Nanobody variants against a bacterial VOC domain-containing protein

The surface that this nanobody covered on its target, a bacterial VOC domain-containing protein, consisted mostly of loops, together with a few strand residues. It mixed acidic, basic and aromatic side chains.

Target sequence: MSKGVLHHLELYVSDLDRTVEFWGWLLEALGYKPFQKWEKGRSWKLDETYIVFVQTEERFLDIPYHRCRVGLNHLAFHGESRAQIDDLTVRLENRGINVLYKDQHPYAGGNMHYAVYFEDPDRIKVEVVAPKD

Starting nanobody: EVKLVESGGGLVQPGGSLRLSCAASGFTFSSYNMAWYRQTPGKQRDLVADIDAVGNTYYGDSVKGRFTISRDNTKNTVYLQMNSLKPEDTAVYYCTAEILAAFSHMRDELSWGQGTQVTVSS

This is the structural model for those sequences.
Amino acid sequence: MSKGVLHHLELYVSDLDRTVEFWGWLLEALGYKPFQKWEKGRSWKLDETYIVFVQTEERFLDIPYHRCRVGLNHLAFHGESRAQIDDLTVRLENRGINVLYKDQHPYAGGNMHYAVYFEDPDRIKVEVVAPKD
Amino acid sequence: EVKLVESGGGLVQPGGSLRLSCAASGFTFSSYNMAWYRQTPGKQRDLVADIDAVGNTYYGDSVKGRFTISRDNTKNTVYLQMNSLKPEDTAVYYCTAEILAAFSHMRDELSWGQGTQVTVSS
């Protein structure tokens, strides 16, 4: 019986070079390894799941991504610990990355939900959440 | 409660300039993304420009090089400097803030101002 675990996710992005710089750093910090590379795309893999980023063709760049439109609102990743979330938050800020909901951080998702929320270069919202203690 | 109040609209000749302001209250301004949208009669609101909490900006293709968005976190104010105005820029301009919705799990919500009219005509 198949568990229906996510096999891969493929995201089209506005500027692959910016995406690779951001996501390569982030995904490797989260334990992903480089997987596929070709002219218009890159991917990273952890265990059996991989994430693919593809350069959007010019003819489709006229309508930018927005997380409140139909489609993807955000991606959330498991973190290892609250300490990892704290370290990641400092590293995000040092890189000039937009950390969201700072006035409620690290509990923006609720009192029992320890997480950091931030934006990628296309304003895709990303979450890394610590396990429950 | 979130409140956004736009000002600075008006009538201007083609090639002219205007500066829009949006005074914000009711939330921690420095922590949230802000944006300007515009709407002409019978059309949907279009993104003009946005600025995130750390100062990164984005501009719609029709306004790049002519408009500049900025923010002053000490005054809780976002600005839109509009230069080289064209008749096509005639619209109601709305200030927005992207606020985390009401303790619900991670849902975004746009809060809108009342709008300010910009009219570009000879």

Numbering runs sequentially along each chain and follows no antibody scheme. The target's strands contributed Y117, E119, R123 and K125, while its loops supplied P64 to C68, N73, most of G96 to Q104, A108, G109 and D122. Nothing was measured in a laboratory: structures and outcomes alike were computed. Each variant was made from the best design so far, called the incumbent, and compared with it. All substitutions were in the nanobody.

1. Applied to the starting nanobody, M106Q in CDR3 was predicted to be detrimental to binding. The methionine had made only glancing contact with target N73, H74, Y117 and E127, and the glutamine variant could not be placed reliably. A polar amide may have suited this spot less than a nonpolar side chain, though such light contacts gave little evidence.

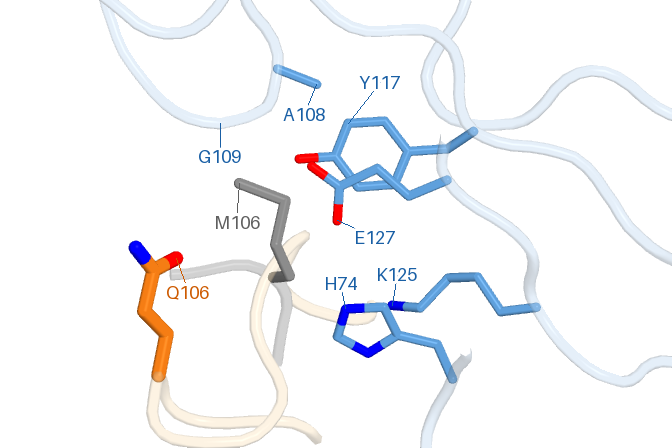
M106Q laid onto the earlier design's pose, with the old side chain in gray, the new one in orange and target residues, including H74, Y117 and E127, in blue. Only one of the repeated predictions is pictured each time, with dashes for its possible hydrogen bonds; the text goes by what most predictions agree on, which may be fewer bonds.

2. The computed binding outcome for E98W in CDR3, compared with the incumbent, was a loss. The glutamate had formed a salt bridge with target R67 while lying near the like-charged target E119. No dependable structure emerged with tryptophan. Losing the bridge, or adding a bulky ring, probably outweighed any relief of repulsion.

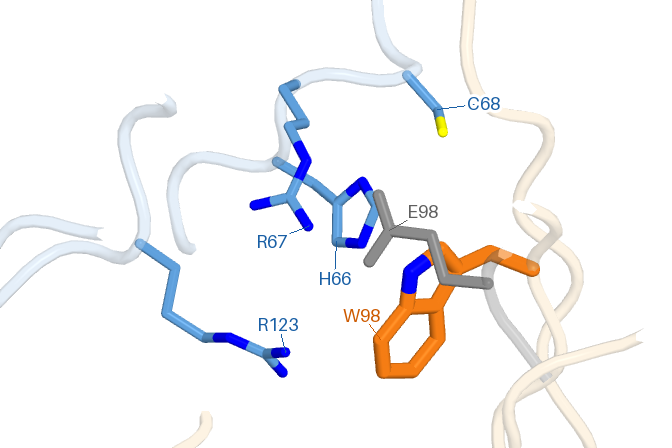
E98W with target H66, R67, C68 and R123.

3. As a variant of the incumbent, M106W was modelled as an about equally effective binder. Of the methionine's faint contacts, tryptophan retained only that with target N73. Elsewhere, binder Y58 left target P64, lay against target R123 and hydrogen-bonded to the backbone of target P121. Taken with M106Q, this suggested that the position tolerated hydrophobic bulk better than polarity. The methionine stayed.

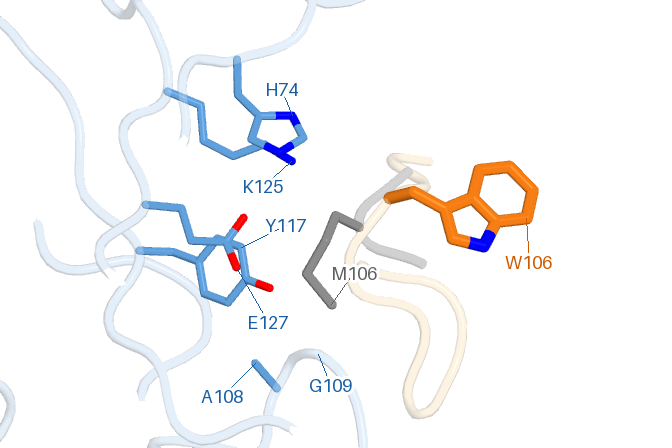
M106W among target H74, A108, G109, Y117, K125 and E127.

4. With D108N in CDR3, predicted binding deteriorated relative to the incumbent. The aspartate had made salt bridges with target R67 and K125 and hydrogen bonds with target N73 and Y101. The variant's placement was uncertain. Because asparagine preserves aspartate's size and can still hydrogen-bond, the missing negative charge was the likeliest cause.

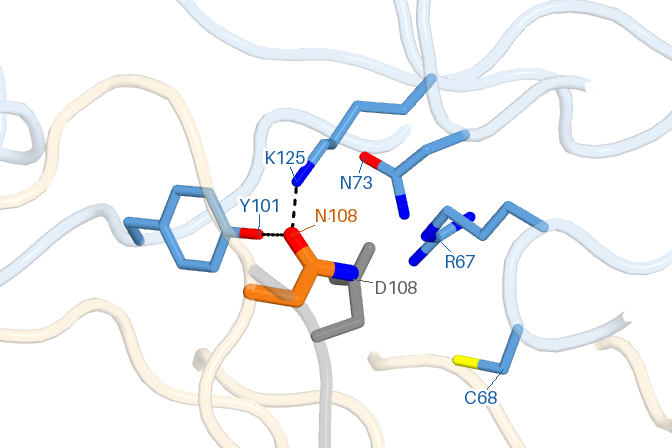
D108N with target R67, C68, N73, Y101 and K125.

5. The D108T variant seemed, in the prediction, to bind less strongly than the incumbent. It too lacked a trustworthy bound arrangement. Threonine is neutral and branches close to the backbone, so its hydroxyl presumably could not replace a carboxylate between target R67 and K125. The starting design remained the incumbent.

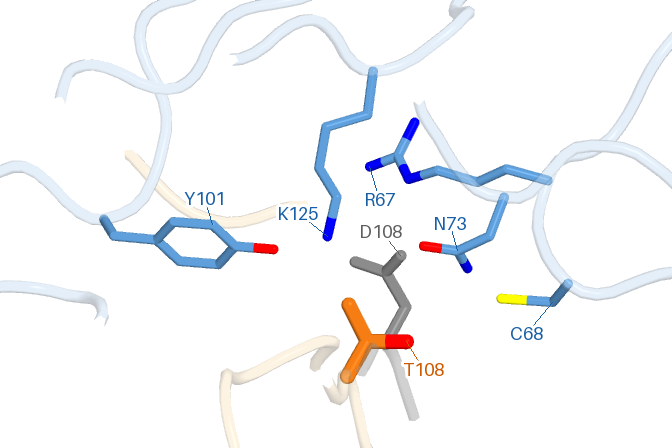
D108T with target R67, C68, N73, Y101 and K125.

6. Against the target, D52N in CDR2 made for a better predicted binder. The aspartate had rested against target N98 and R123, with its charge close to that of target E119. Asparagine preserved the packing without the like-charge pairing, so the gain plausibly came from removing repulsion while keeping shape. D52N was carried forward.

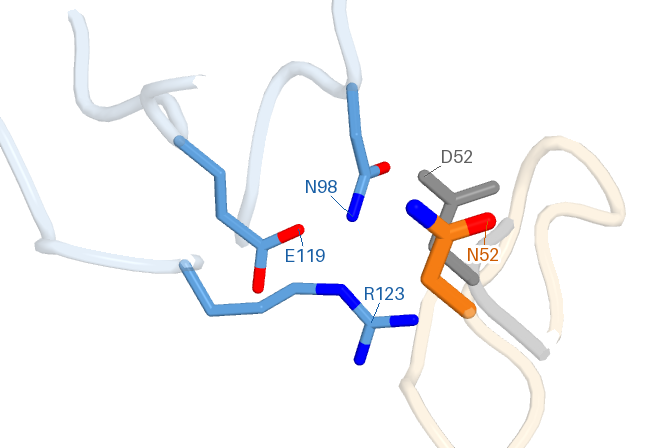
D52N beside target N98, E119 and R123.

7. Applied to the new incumbent, V54Q in CDR2 was predicted to be severely detrimental to binding. Valine had sat against target N98, whereas the glutamine variant found no well-defined position on the target. A longer, flexible, polar side chain may have fitted poorly where a compact nonpolar one had been.

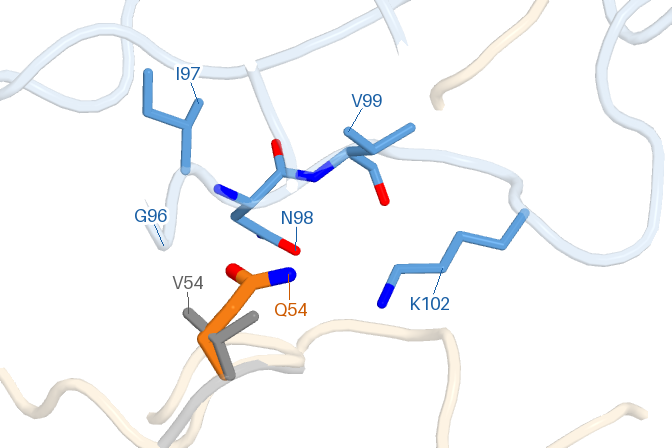
V54Q laid onto the earlier design's pose, near target G96, I97, N98, V99 and K102.

8. The computed outcome for D50S with V54Y, both in CDR2, was a large loss of binding. Binder D50 had formed a salt bridge with target R123, and binder V54 had contacted target N98. The new contacts could not be established. Serine cannot supply the charge, and tyrosine might have crowded the target loop, but the two effects were not separable.

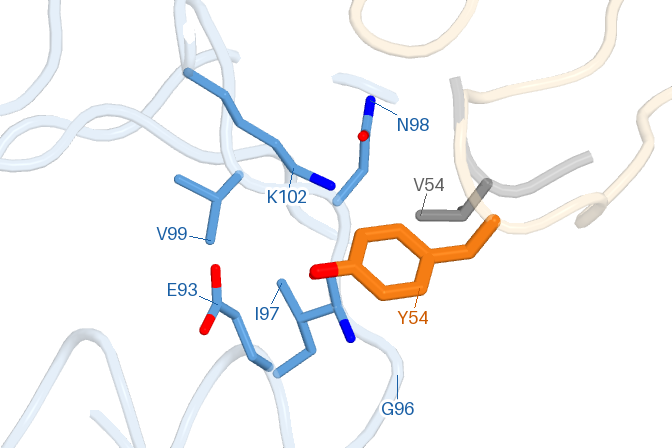
V54Y with target E93, G96, I97, N98, V99 and K102.

9. As a variant of the incumbent, H105Y in CDR3 was expected to bind about equally well. Histidine had leaned on target G109, while tyrosine held no consistent contact. That this made so little difference suggested that the contact contributed little. The substitution was not retained.

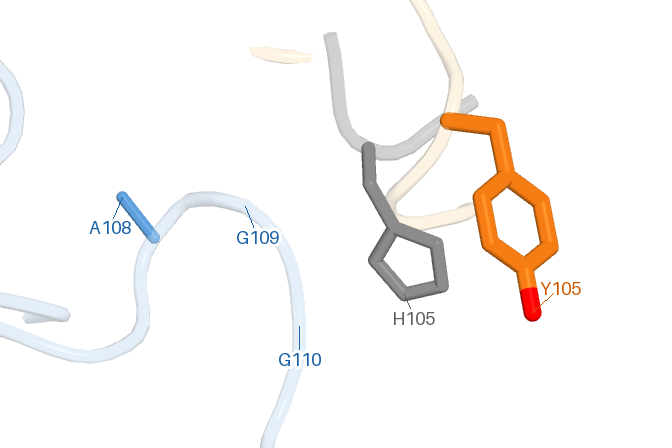
H105Y near target A108, G109 and G110.

10. With D50W, modelled binding deteriorated sharply relative to the incumbent. The substitution removed the carboxylate that had paired with target R123, and the complex could not be modelled with confidence. Lost charge and added bulk were both possible causes. A need for the salt bridge would also fit the earlier variant containing D50S.

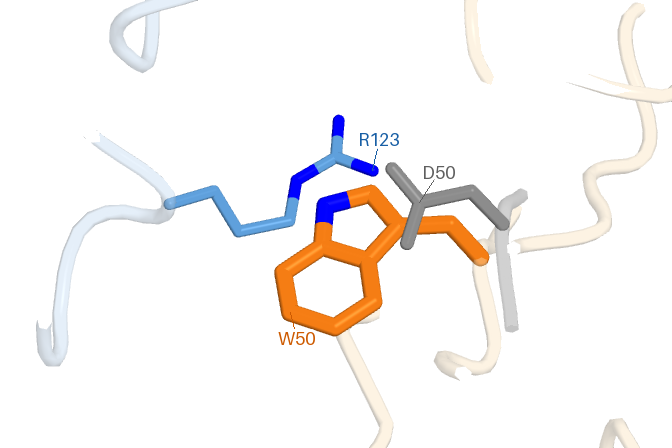
D50W beside target R123.

11. The variant combining S31T and N33S in CDR1 appeared, by computation, to bind far less strongly than the incumbent. Binder S31 had only brushed target Y101, K102 and D103, whereas binder N33 had hydrogen-bonded to target N98 and E119. No reliable structure resulted. The old contacts made N33S the more likely cause, but this pair alone could not establish that.

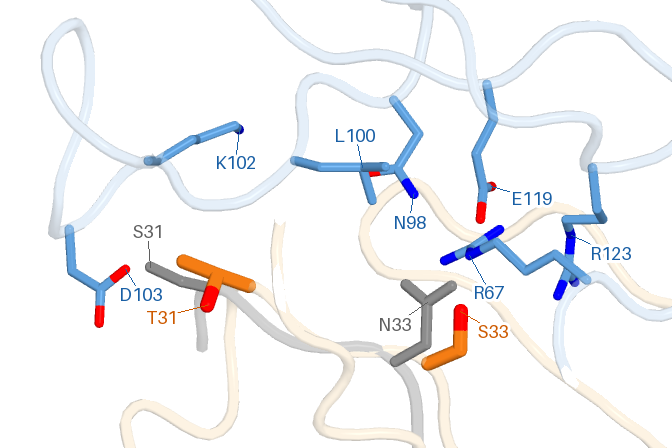
S31T and N33S with target residues including N98, K102, D103 and E119.

12. On its own, N33S made for a far worse predicted binder, again without a settled placement. This substitution was therefore sufficient for a large loss, and the effect of S31T remained unknown. Serine is polar but shorter than asparagine, and it probably could not span target N98 and E119 as the amide had.

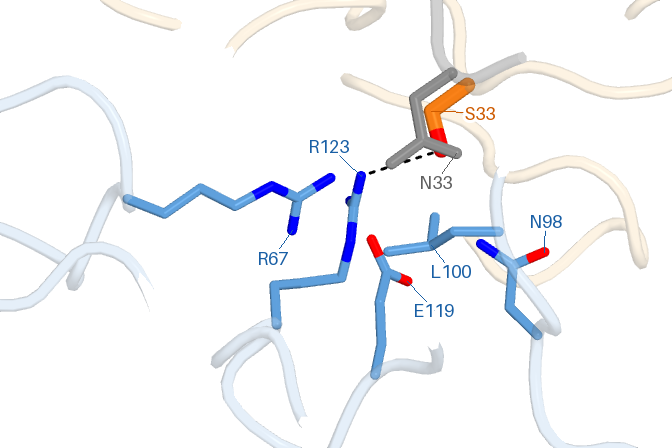
N33S with target R67, N98, L100, E119 and R123.

13. Applied again, now to the incumbent carrying D52N, D108T was predicted to be severely detrimental to binding. The aspartate had still linked target R67, K125, N73 and Y101, and the threonine variant's geometry was unresolved. The improvement in CDR2 apparently had not made this charged CDR3 network dispensable.

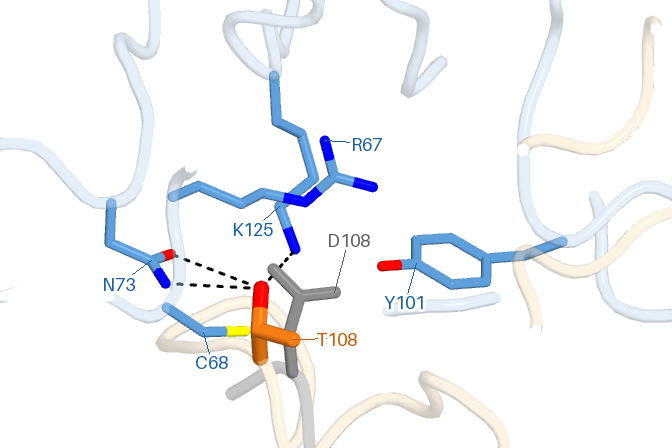
D108T among target R67, C68, N73, Y101 and K125.

14. The computed binding outcome for Y58R in CDR2, compared with the incumbent, was a gain. Tyrosine had lain against target P64. Arginine instead hydrogen-bonded to the backbone of target Y65 and D122 and rested alongside target R123. Its long reach and ability to donate hydrogen bonds to backbone carbonyls may have outweighed the repulsion between the arginines. Y58R joined D52N in the incumbent.

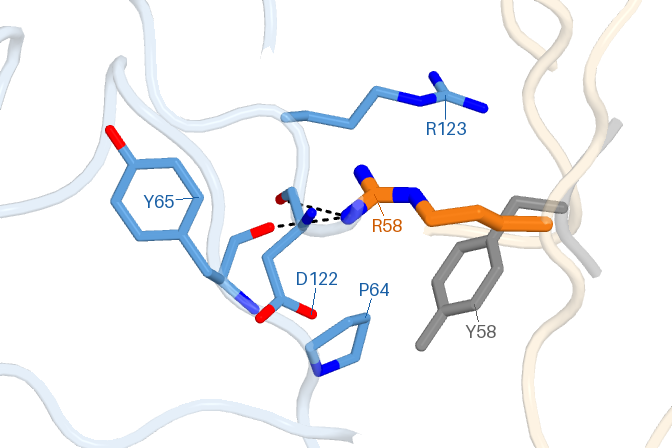
Y58R with target P64, Y65, D122 and R123.

15. As a variant of that incumbent, A102G with F103S in CDR3 was predicted to be a stronger binder. Neither position touched the target consistently before or after, and binder L100 lost its contact with target A108, so the contacts did not explain the gain. Greater loop freedom or removal of an exposed aromatic ring might have helped, but neither substitution was tested alone. Both were carried forward.

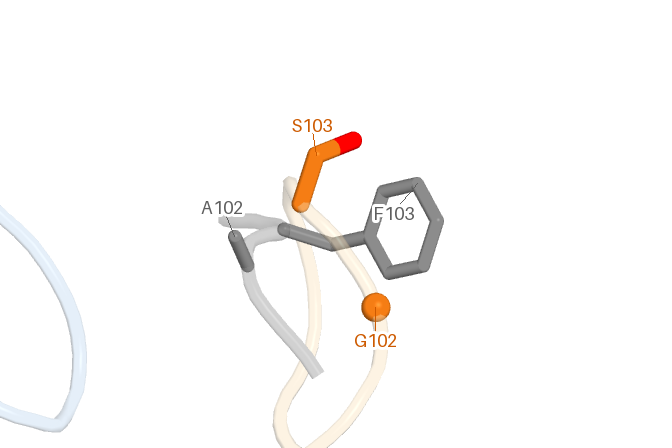
A102G and F103S, with no target residue close enough to be drawn.

16. With Y32Q in CDR1 and L110K in CDR3, expected binding deteriorated greatly. Binder Y32 had packed against target Y101 and D103 and hydrogen-bonded to target D103 and Q104, while glutamine made no lasting contact. Lysine kept the leucine's contact with target H66 and added a hydrogen bond to it. Elsewhere, binder T28 lost its packing against target D103, and binder D108 regained a salt bridge with target R67, absent in this incumbent, but lost its hydrogen bond to target N73. Removal of the tyrosine looked the likelier cause, although the pair left this unproven.

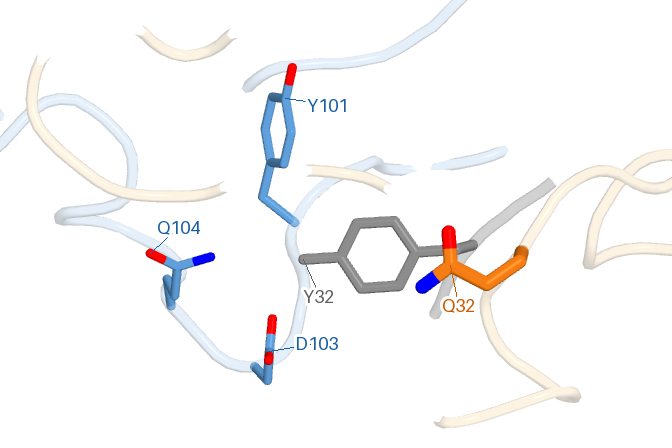
Y32Q beside target Y101, D103 and Q104.

17. The N33F variant seemed, in the model, to bind far less strongly than the incumbent. The hydrogen bonds to target N98 and E119 disappeared, and phenylalanine merely grazed target H66, R67 and E119. Binder L100 recovered its contact with target A108 and binder D108 its salt bridge with target R67, but these did not compensate. With both serine and phenylalanine faring badly, the position appeared to need the amide's combination of reach and hydrogen bonding.

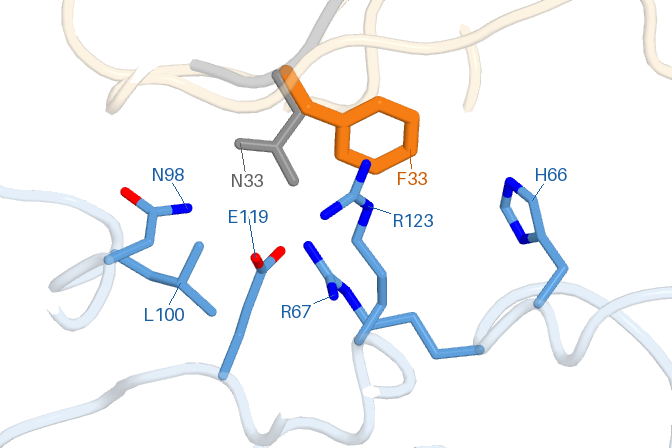
N33F with target H66, R67, N98, L100, E119 and R123.

18. Against the target, D108V made for a far worse predicted binder. In the incumbent, the aspartate had lain against target R67, formed a salt bridge with target K125 and hydrogen-bonded to target N73 and Y101. Valine contacted only target C68, and binder M106 lost its packing against target Y101. As with asparagine and threonine, a neutral side chain apparently could not satisfy this basic, polar site.

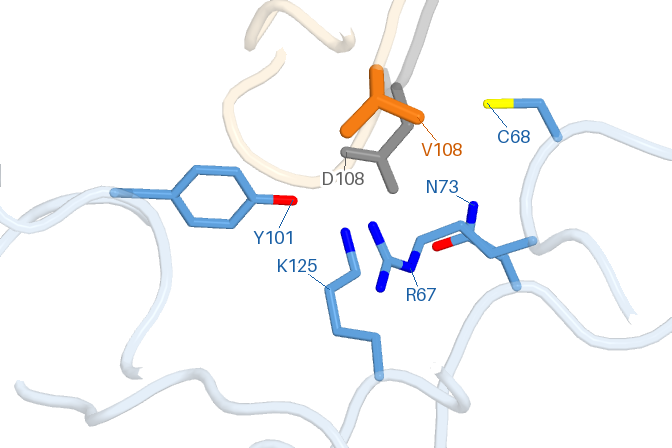
D108V with target R67, C68, N73, Y101 and K125.

The best design overall was variant 15, which carried D52N, Y58R, A102G and F103S. It was predicted to bind far better than the starting nanobody, and its interface was modelled with confidence.

Final sequence: EVKLVESGGGLVQPGGSLRLSCAASGFTFSSYNMAWYRQTPGKQRDLVADINAVGNTRYGDSVKGRFTISRDNTKNTVYLQMNSLKPEDTAVYYCTAEILAGSSHMRDELSWGQGTQVTVSS

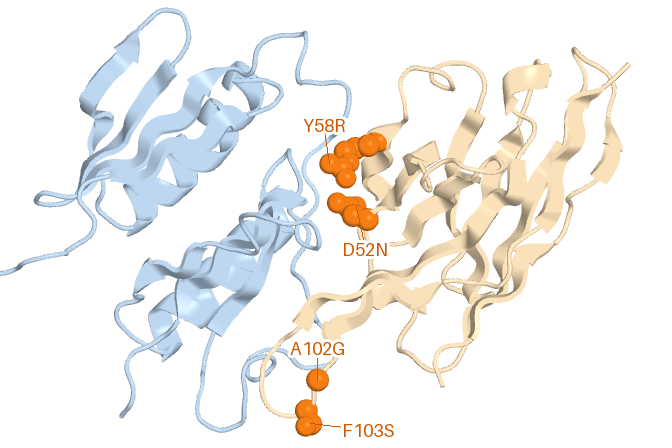
The whole final complex, with the target in pale blue, the binder in pale orange and the side chains that differ from the start as orange spheres.

For this target, the predictions favored acidic binder residues facing the basic side chains: D108 at target K125 and R67, D50 at target R123, and E98 at target R67. The case was clearest for D108, where even the matching amide fell short. Near target N98 and E119, they favored neutral amides at binder positions 33 and 52, both of which hydrogen-bonded to target E119 in the final model. They also favored a compact valine at binder position 54, an arginine at 58 reaching the target backbone and, less certainly, a tyrosine at 32 against target Y101, D103 and Q104.

Parts of CDR3 were more permissive. Binder position 106, whose methionine finally lay against target Y101, A108, G109 and Y117, accepted another hydrophobic residue, position 105 accepted tyrosine, and small residues at 102 and 103 were favored as a pair. The predictions argued against removing the charges at binder positions 50, 98 and 108, placing an acid at 52, shortening or enlarging the side chain at 33, and introducing glutamine at 54 or 106.